The target is SdhE from Kangiella, an FAD assembly factor, and the binder is a 93-residue minibinder.

Target sequence: MTDEQLKKLHWASRRGMLELDVVLIPYLEEEACQFDDAKSAEYATFLEQDDPDLYAWIMGYETPKPEFEGFVIAIKEFINKKIK

Starting binder: EEEIREFIREVRRAIREVREGRVTAFSINEDGEVEPADFEDDDEAIEEATYIILYFFVLLNNVDDDDLRRELREVFDELVRLLRRYRERRASQ

Here is the predicted structure of the unmutated complex.
């Protein structure tokens, strides 16, 4: 992805909810920044979802929309790696 | 699961002590124990807050007991509110 695309994703990852910021920002910096153009566009759409939905999916309170399930699973795995 | 209940009790105690002004903050040590802390550096405090939040995410995703999940969620919500207030106070001062 371009530097401009990455910059946009970085801004989208900053939610103002501490719970989301501490997950989404490092995930972008360490893993999502490596996505190709197509996957970056899909991830941008994921980041456009409302904070309550993202929170509920990552916390495991609700099942994510099918198109975003892969991102939610990957983020949960990323969290597990960070604290181990 | 008894280890998780002990952790919840320790975090609740730590939150109460911060609210009542007996300590400024707390951290989780190498053994998973909650300890009083007083961070001189905002970066250090933010790093510890980040670790604690991620620790709770893992616990919430690995606990099957409905009552225990509810307790973890309640403590987590209180912790996030406390940490957000702490971050806002440091940023404004």
């Amino acid at each position: 992805m371009t530097d401009e695309q990455l910059k946009k994703l970085h801004w989208a990852s900053r939610r103002g909810m501490l719970e989301l910021d501490v997950v989404l920002i490092p995930y972008l910096e360490e893993e999502a920044c490596q996505f190709d153009d197509a996957k970056s566009a899909e991830y941008a759409t994921f980041l456009e979802q409302d904070d309550p939905d993202l929170y509920a999916w990552i916390m495991g309170y609700e099942t994510p929309k099918p198109e975003f399930e892969g991102f939610v699973i990957a983020i949960k795995e990323f969290i597990n790696k960070k604290i181990k | 699961e008894e280890e998780i209940r002990e952790f919840i009790r320790e975090v609740r105690r730590a939150i109460r002590e911060v609210r009542e002004g007996r300590v400024t903050a707390f951290s989780i040590n190498e053994d998973g124990e909650v300890e009083p802390a007083d961070f001189e550096d905002d970066d250090e405090a933010i790093e510890e807050a980040t670790y604690i939040i991620l620790y709770f995410f893992v616990l919430l995703n690995n606990v099957d007991d409905d009552d225990l999940r509810r307790e973890l969620r309640e403590v987590f919500d209180e912790l996030v509110r406390l940490l957000r207030r702490y971050r806002e106070r440091r940023a404004s001062q």

The site is mostly helical. It takes in the target's Leu18, Glu19, Val22 and Val23, a patch of Tyr55, Ile58, Met59 and the loop residue Tyr61, and a stretch from Lys76 to Ile83. The binder faces it with helices 2 and 3. All structures and outcomes here are computed rather than measured. Each variant is compared with the parent sequence, meaning the best design up to that point.

## Variant 1: L60K

Under L60K, the predicted affinity moves downward. The binder's Leu60, on helix 2, rests against the target's Met59, whereas the lysine variant has no reliable pose to inspect. A charged group is probably a poor partner for that greasy side chain.

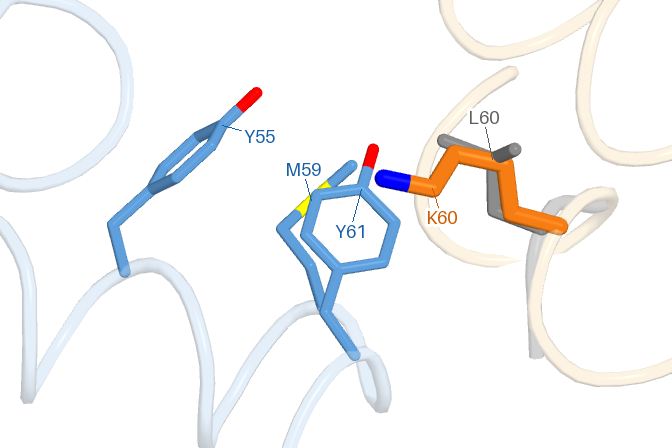
L60K, laid onto the parent's pose near the target's Tyr55, Met59 and Tyr61, with the old side chain gray, the new one orange and target residues blue. Dashes in these pictures mark polar contacts in a single prediction; the text goes by what most predictions agree on, which may be fewer bonds.

## Variant 2: Y51T, N62Q, R69E

According to the prediction, this variant binds worse than the parent sequence. In the parent, Tyr51 packs against the target's Ile83, Arg69 grazes target residues 59 to 61, and Asn62 has no steady contact. The variant cannot be placed with confidence. Losing the aromatic ring or reversing the charge could each be responsible.

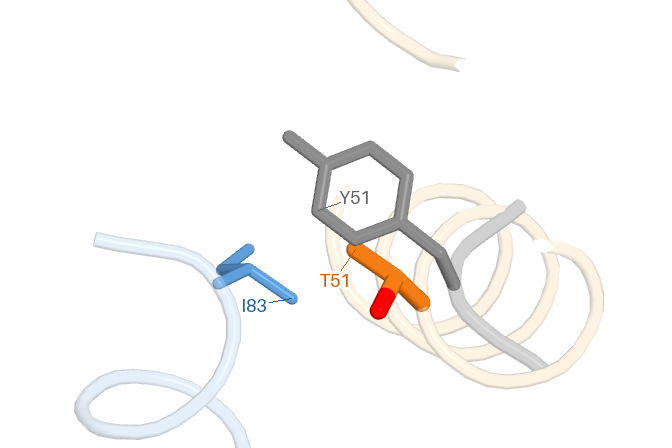
Y51T beside the target's Ile83.

## Variant 3: V80Q

If the binder takes on V80Q, its engagement with the target will likely be preserved. Val80, on helix 3, lies against the target's Glu19, and glutamine keeps that contact while adding a hydrogen bond. An exposed hydrogen bond competes with water, which may explain why it earns nothing. Valine stays.

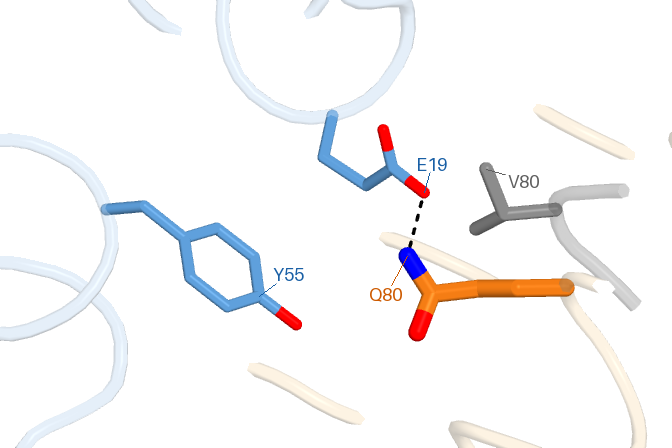
V80Q with the target's Glu19 and Tyr55.

## Variant 4: R73Q

The binder bearing R73Q is predicted to stick better than the parent sequence. Arg73, on helix 3, simply leans on the target's Tyr61. Glutamine does so too, but also hydrogen-bonds to the target's Tyr55 and Tyr61, suggesting that a shorter, neutral amide fits this spot well. Elsewhere, binder Arg69 and Leu83 gain packing while Ile53 loses it. R73Q is carried forward.

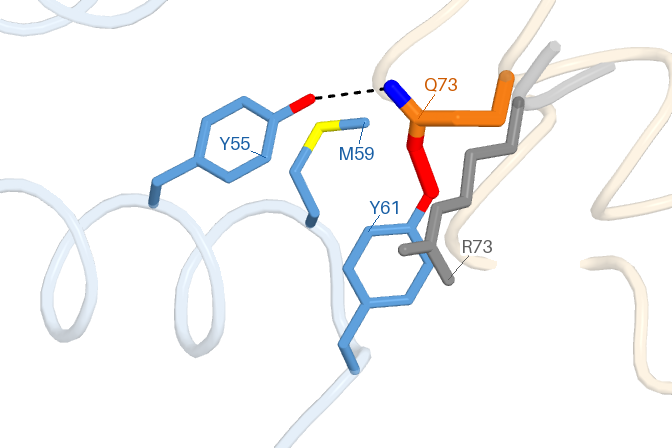
R73Q among the target's Tyr55, Met59 and Tyr61.

## Variant 5: L54M, Y55R, L83G

The binding outlook for this trio is likely negative. At binder position 54, methionine gives up the target's Val22 but keeps Ile79 and reaches Val23, Phe78 and Lys82. However, the new Arg55 only brushes the target's Ile83, and Gly83 scarcely meets the target's Leu18, where tyrosine and leucine had packed. Those lost nonpolar contacts plausibly outweigh anything methionine adds.

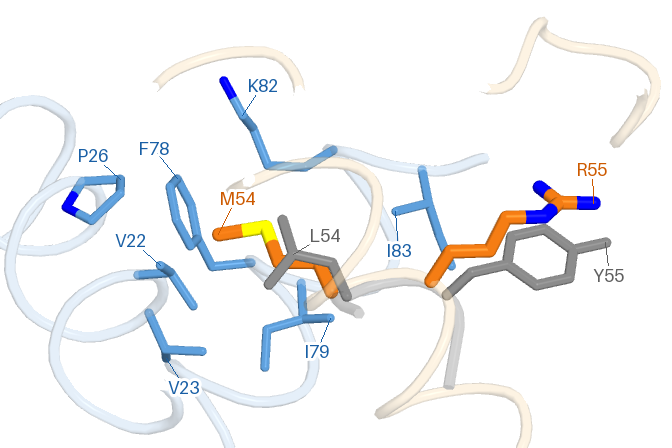
L54M and Y55R near the target's Val22, Val23, Phe78, Ile79, Lys82 and Ile83.

## Variant 6: L54Y

L54Y seems not to matter for predicted binding. Like leucine, tyrosine at this helix 2 position packs against the target's Val22 and Ile79. It also reaches the target's Lys82 and hydrogen-bonds to the Val22 backbone. Meanwhile, the binder's Asp77 comes close to the target's Glu19, and repulsion between these acids may offset the additions. The parent is unchanged.

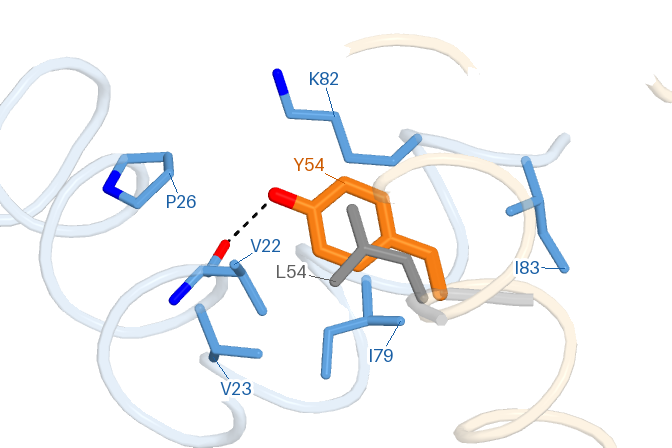
L54Y with the target's Val22, Ile79 and Lys82.

## Variant 7: L60I

Under L60I, the computed affinity moves upward. Leucine touches the target's Met59, while isoleucine touches both Met59 and Tyr61, and the binder's neighboring Asn61 gains a hydrogen bond to the Met59 backbone. Together with L60K, this suggests that the position needs a nonpolar side chain and is sensitive to where it branches. L60I joins the parent sequence.

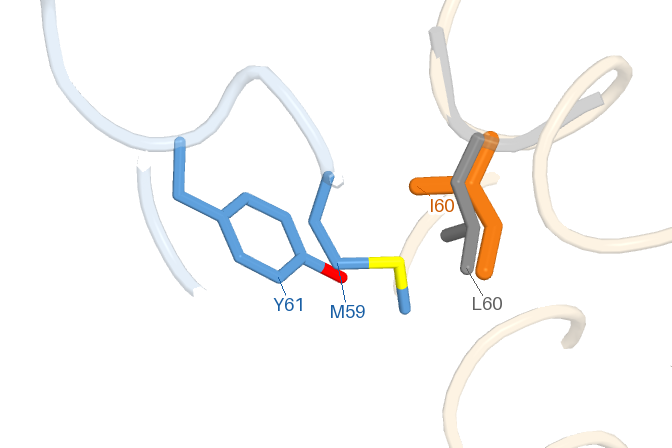
L60I against the target's Met59 and Tyr61.

## Variant 8: E6R, L54Y, Y55K

According to the prediction, this variant binds no differently from the parent sequence. Tyr54 again finds the backbone of the target's Val22 and widens its packing, while Lys55 mostly lets go of the target's Ile83. Binder position 6, on helix 1, has no steady contact either way. Gains and losses may cancel, or each may be small. None of these mutations is kept here.

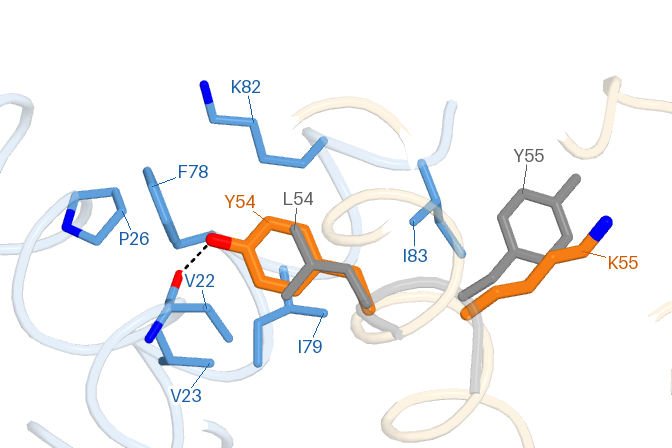
L54Y and Y55K near the target's Val22, Val23, Ile79, Lys82 and Ile83.

## Variant 9: Y51F, Y55D, Q73N

If the binder takes on these mutations, its engagement will likely be severely impaired, and no trustworthy pose emerges. In the parent, Tyr51 and Tyr55 both pack on the target's Ile83, and Tyr51 also hydrogen-bonds to its backbone. Phenylalanine lacks the hydroxyl, aspartate puts a charge by a nonpolar residue, and asparagine may be too short for Gln73's bonds to the target tyrosines. Their effects cannot be separated.

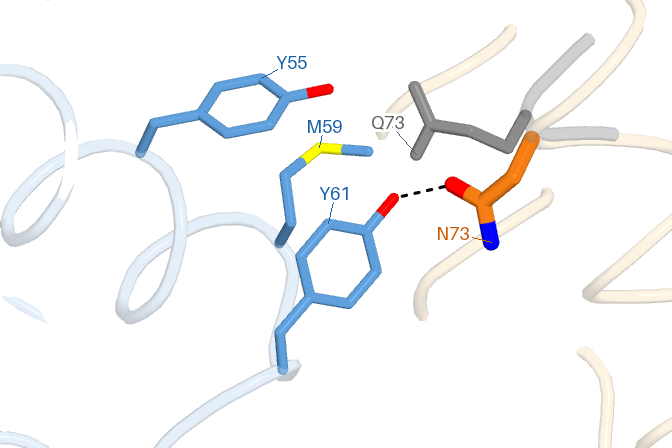
Q73N near the target's Tyr55, Met59 and Tyr61.

## Variant 10: L54Y, N61M, V63T

The binder bearing these mutations is expected to stick better than the parent sequence. Tyr54 makes its familiar contacts with the target's Val22, Ile79 and Lys82. On helix 2, Asn61 had hydrogen-bonded to the target's Lys76 and the backbones of Ile58 and Met59. Methionine gives up those bonds and packs against Lys76 and Ile79. Binder loop position 63 makes no steady contact.

Because L54Y was neutral earlier, the nonpolar packing of Met61 is a tempting explanation, but no variant isolates it. All three mutations are carried forward.

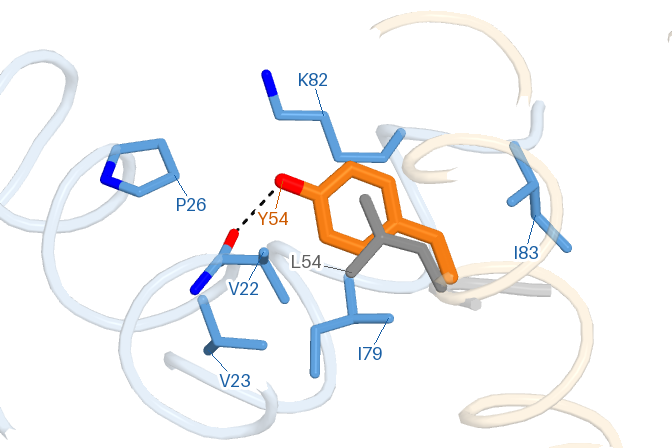
L54Y beside the target's Val22, Ile79 and Lys82.

## Variant 11: Y51L, I60E, M61Q

Here the predicted binding outlook is strongly negative. The binder's Leu51 loses the backbone bond to the target's Ile83 and hardly touches it. Glu60 keeps the target's Met59 but loses Tyr61. Gln61 gains a bond to the backbone of the target's Ile58 but leaves Ile79. One reading is that a new hydrogen bond cannot repay so much lost packing, especially with a charge beside Met59.

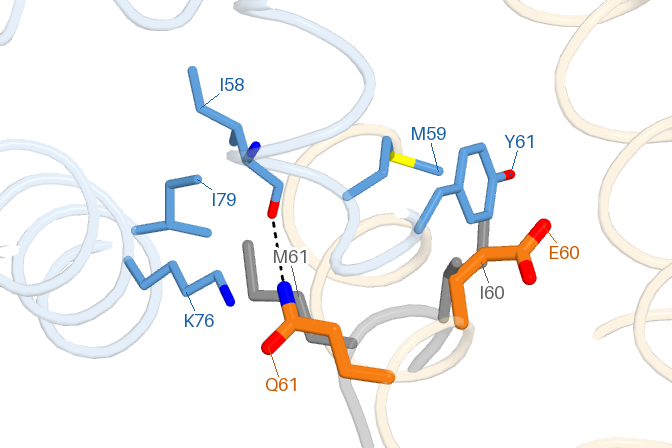
M61Q and I60E with the target's Ile58, Met59, Tyr61, Lys76 and Ile79.

## Variant 12: I28V

I28V appears to make no difference to modelled binding. The position lies on the binder's first strand, and neither side chain has a steady contact with the target, so trimming a methyl group has little to act on. Isoleucine stays.

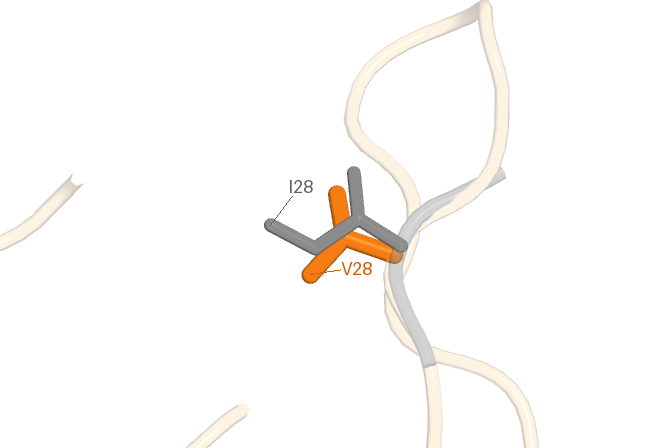
I28V, with no target residue close enough to be drawn.

## Variant 13: L83T

Under L83T, the predicted affinity falls. Both side chains at this helix 3 position touch the target's Leu18, but threonine is smaller, more polar and less suited to a helix. The binder's Phe76 also loses the target's Met59, although Ile53 and Tyr54 gain contacts. Leucine probably covers Leu18 better, which also fits the loss seen with the variant containing L83G.

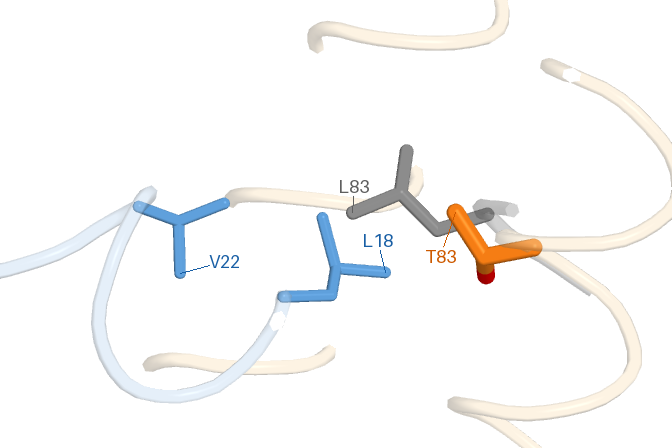
L83T near the target's Leu18 and Val22.

## Variant 14: Y51M, Y54W, R87Q

The prediction has this variant binding worse than the parent sequence. The binder's Met51 still packs on the target's Ile83 but cannot make tyrosine's backbone bond. Trp54 keeps the bond to the target's Val22 yet no longer packs against it. Gln87, like arginine, touches the target's Leu18. The lost bond and the lost packing are both plausible causes.

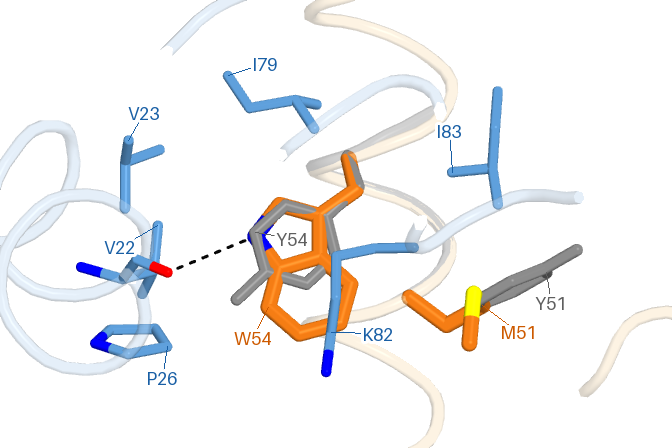
Y54W and Y51M near the target's Val22, Ile79, Lys82 and Ile83.

## Variant 15: Y51N, F57V, F76V

With these mutations, engagement will likely be greatly weakened, and the binder has no dependable pose. In the parent, Phe57 packs against the target's Val23, Ile58, Met59 and Ile79, Phe76 covers the target's Glu19, Tyr55 and Met59, and Tyr51 holds the target's Ile83. Replacing all these rings with small side chains probably hollows out the interface.

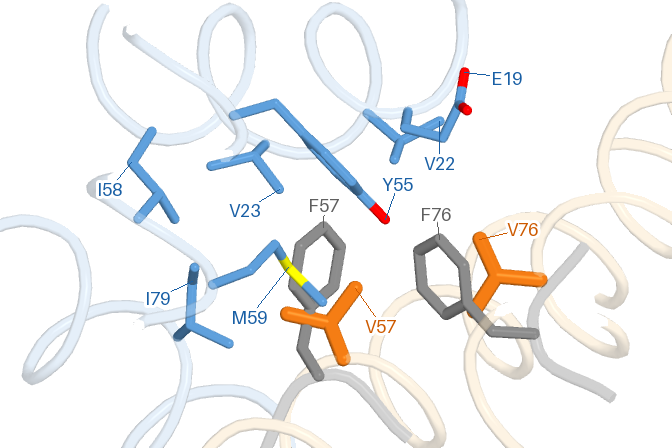
F57V and F76V among the target's Glu19, Val23, Tyr55, Ile58, Met59 and Ile79.

## Variant 16: E1S, F57M, V58T

The binder bearing these mutations is predicted to stick far better than the parent sequence. Met57 keeps phenylalanine's contacts with the target's Val23, Met59 and Ile79, though not Ile58. Thr58, like valine, packs against the target's Ile79, Asn80 and Ile83, and binder position 1 makes no steady contact. Elsewhere, the binder's Met61 gains the target's Met59, while its Thr50 loses the target's Val22.

These contacts do not explain so large a gain. Flexible methionine may let helix 2 settle more snugly, but no mutation is tested alone. All three are kept.

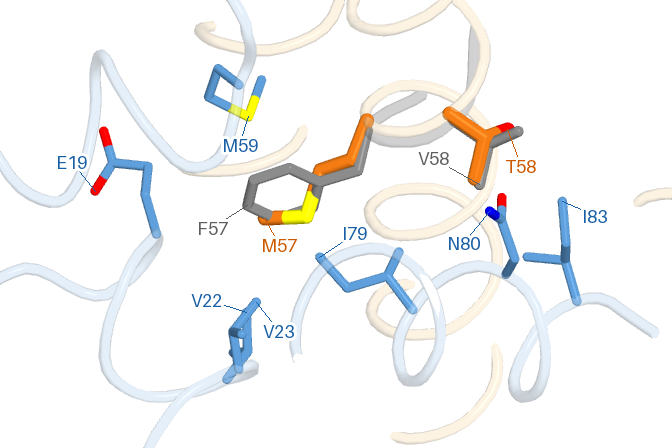
F57M and V58T with the target's Val23, Met59, Ile79, Asn80 and Ile83.

## Variant 17: E2R

The binding outlook for E2R is likely neutral. It reverses a charge at the start of the binder's helix 1, where neither side chain steadily meets the target. The parent sequence stands.

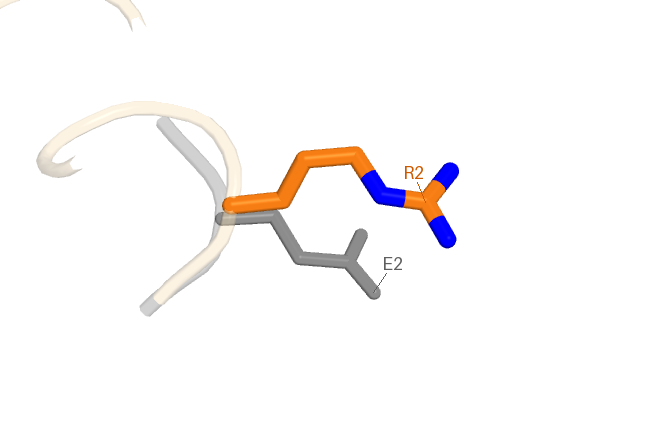
E2R, with no target residue near enough to be shown.

## What the target wants

The best design overall is variant 16, which carries E1S, L54Y, F57M, V58T, L60I, N61M, V63T and R73Q. It has a confidently modelled interface and is predicted to bind far better than the starting design.

Final binder: SEEIREFIREVRRAIREVREGRVTAFSINEDGEVEPADFEDDDEAIEEATYIIYYFMTLIMNTDDDDLRRELQEVFDELVRLLRRYRERRASQ

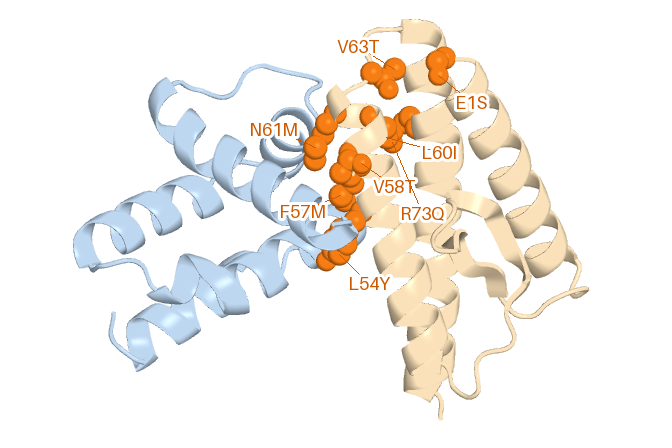
The final complex, with the target pale blue, the binder pale orange and side chains that differ from the start as orange spheres.

The predictions favor a largely nonpolar face on binder helix 2. Met57 and Met61 lie across the target's Met59 and Ile79, with Tyr54 and the small Thr58 alongside, though these were adopted in groups. Tyrosines at binder positions 51 and 55 cover the target's Ile83. Every variant replacing Tyr51 fares worse, albeit always with other mutations present.

Single mutations give the clearest preferences: isoleucine at binder position 60 against the target's Met59 and Tyr61, glutamine at 73 to hydrogen-bond with the target's Tyr55 and Tyr61, and leucine over threonine at 83 against the target's Leu18. The binder's Phe76 adds an aromatic surface over the target's Met59.

The predictions argue against a charge at binder position 60, a small side chain at 83, and stripping the aromatic bulk from 51, 57 and 76 together. Extra hydrogen bonds at 54 or 80 bring no predicted gain on their own, nor do the single mutations tried away from the interface.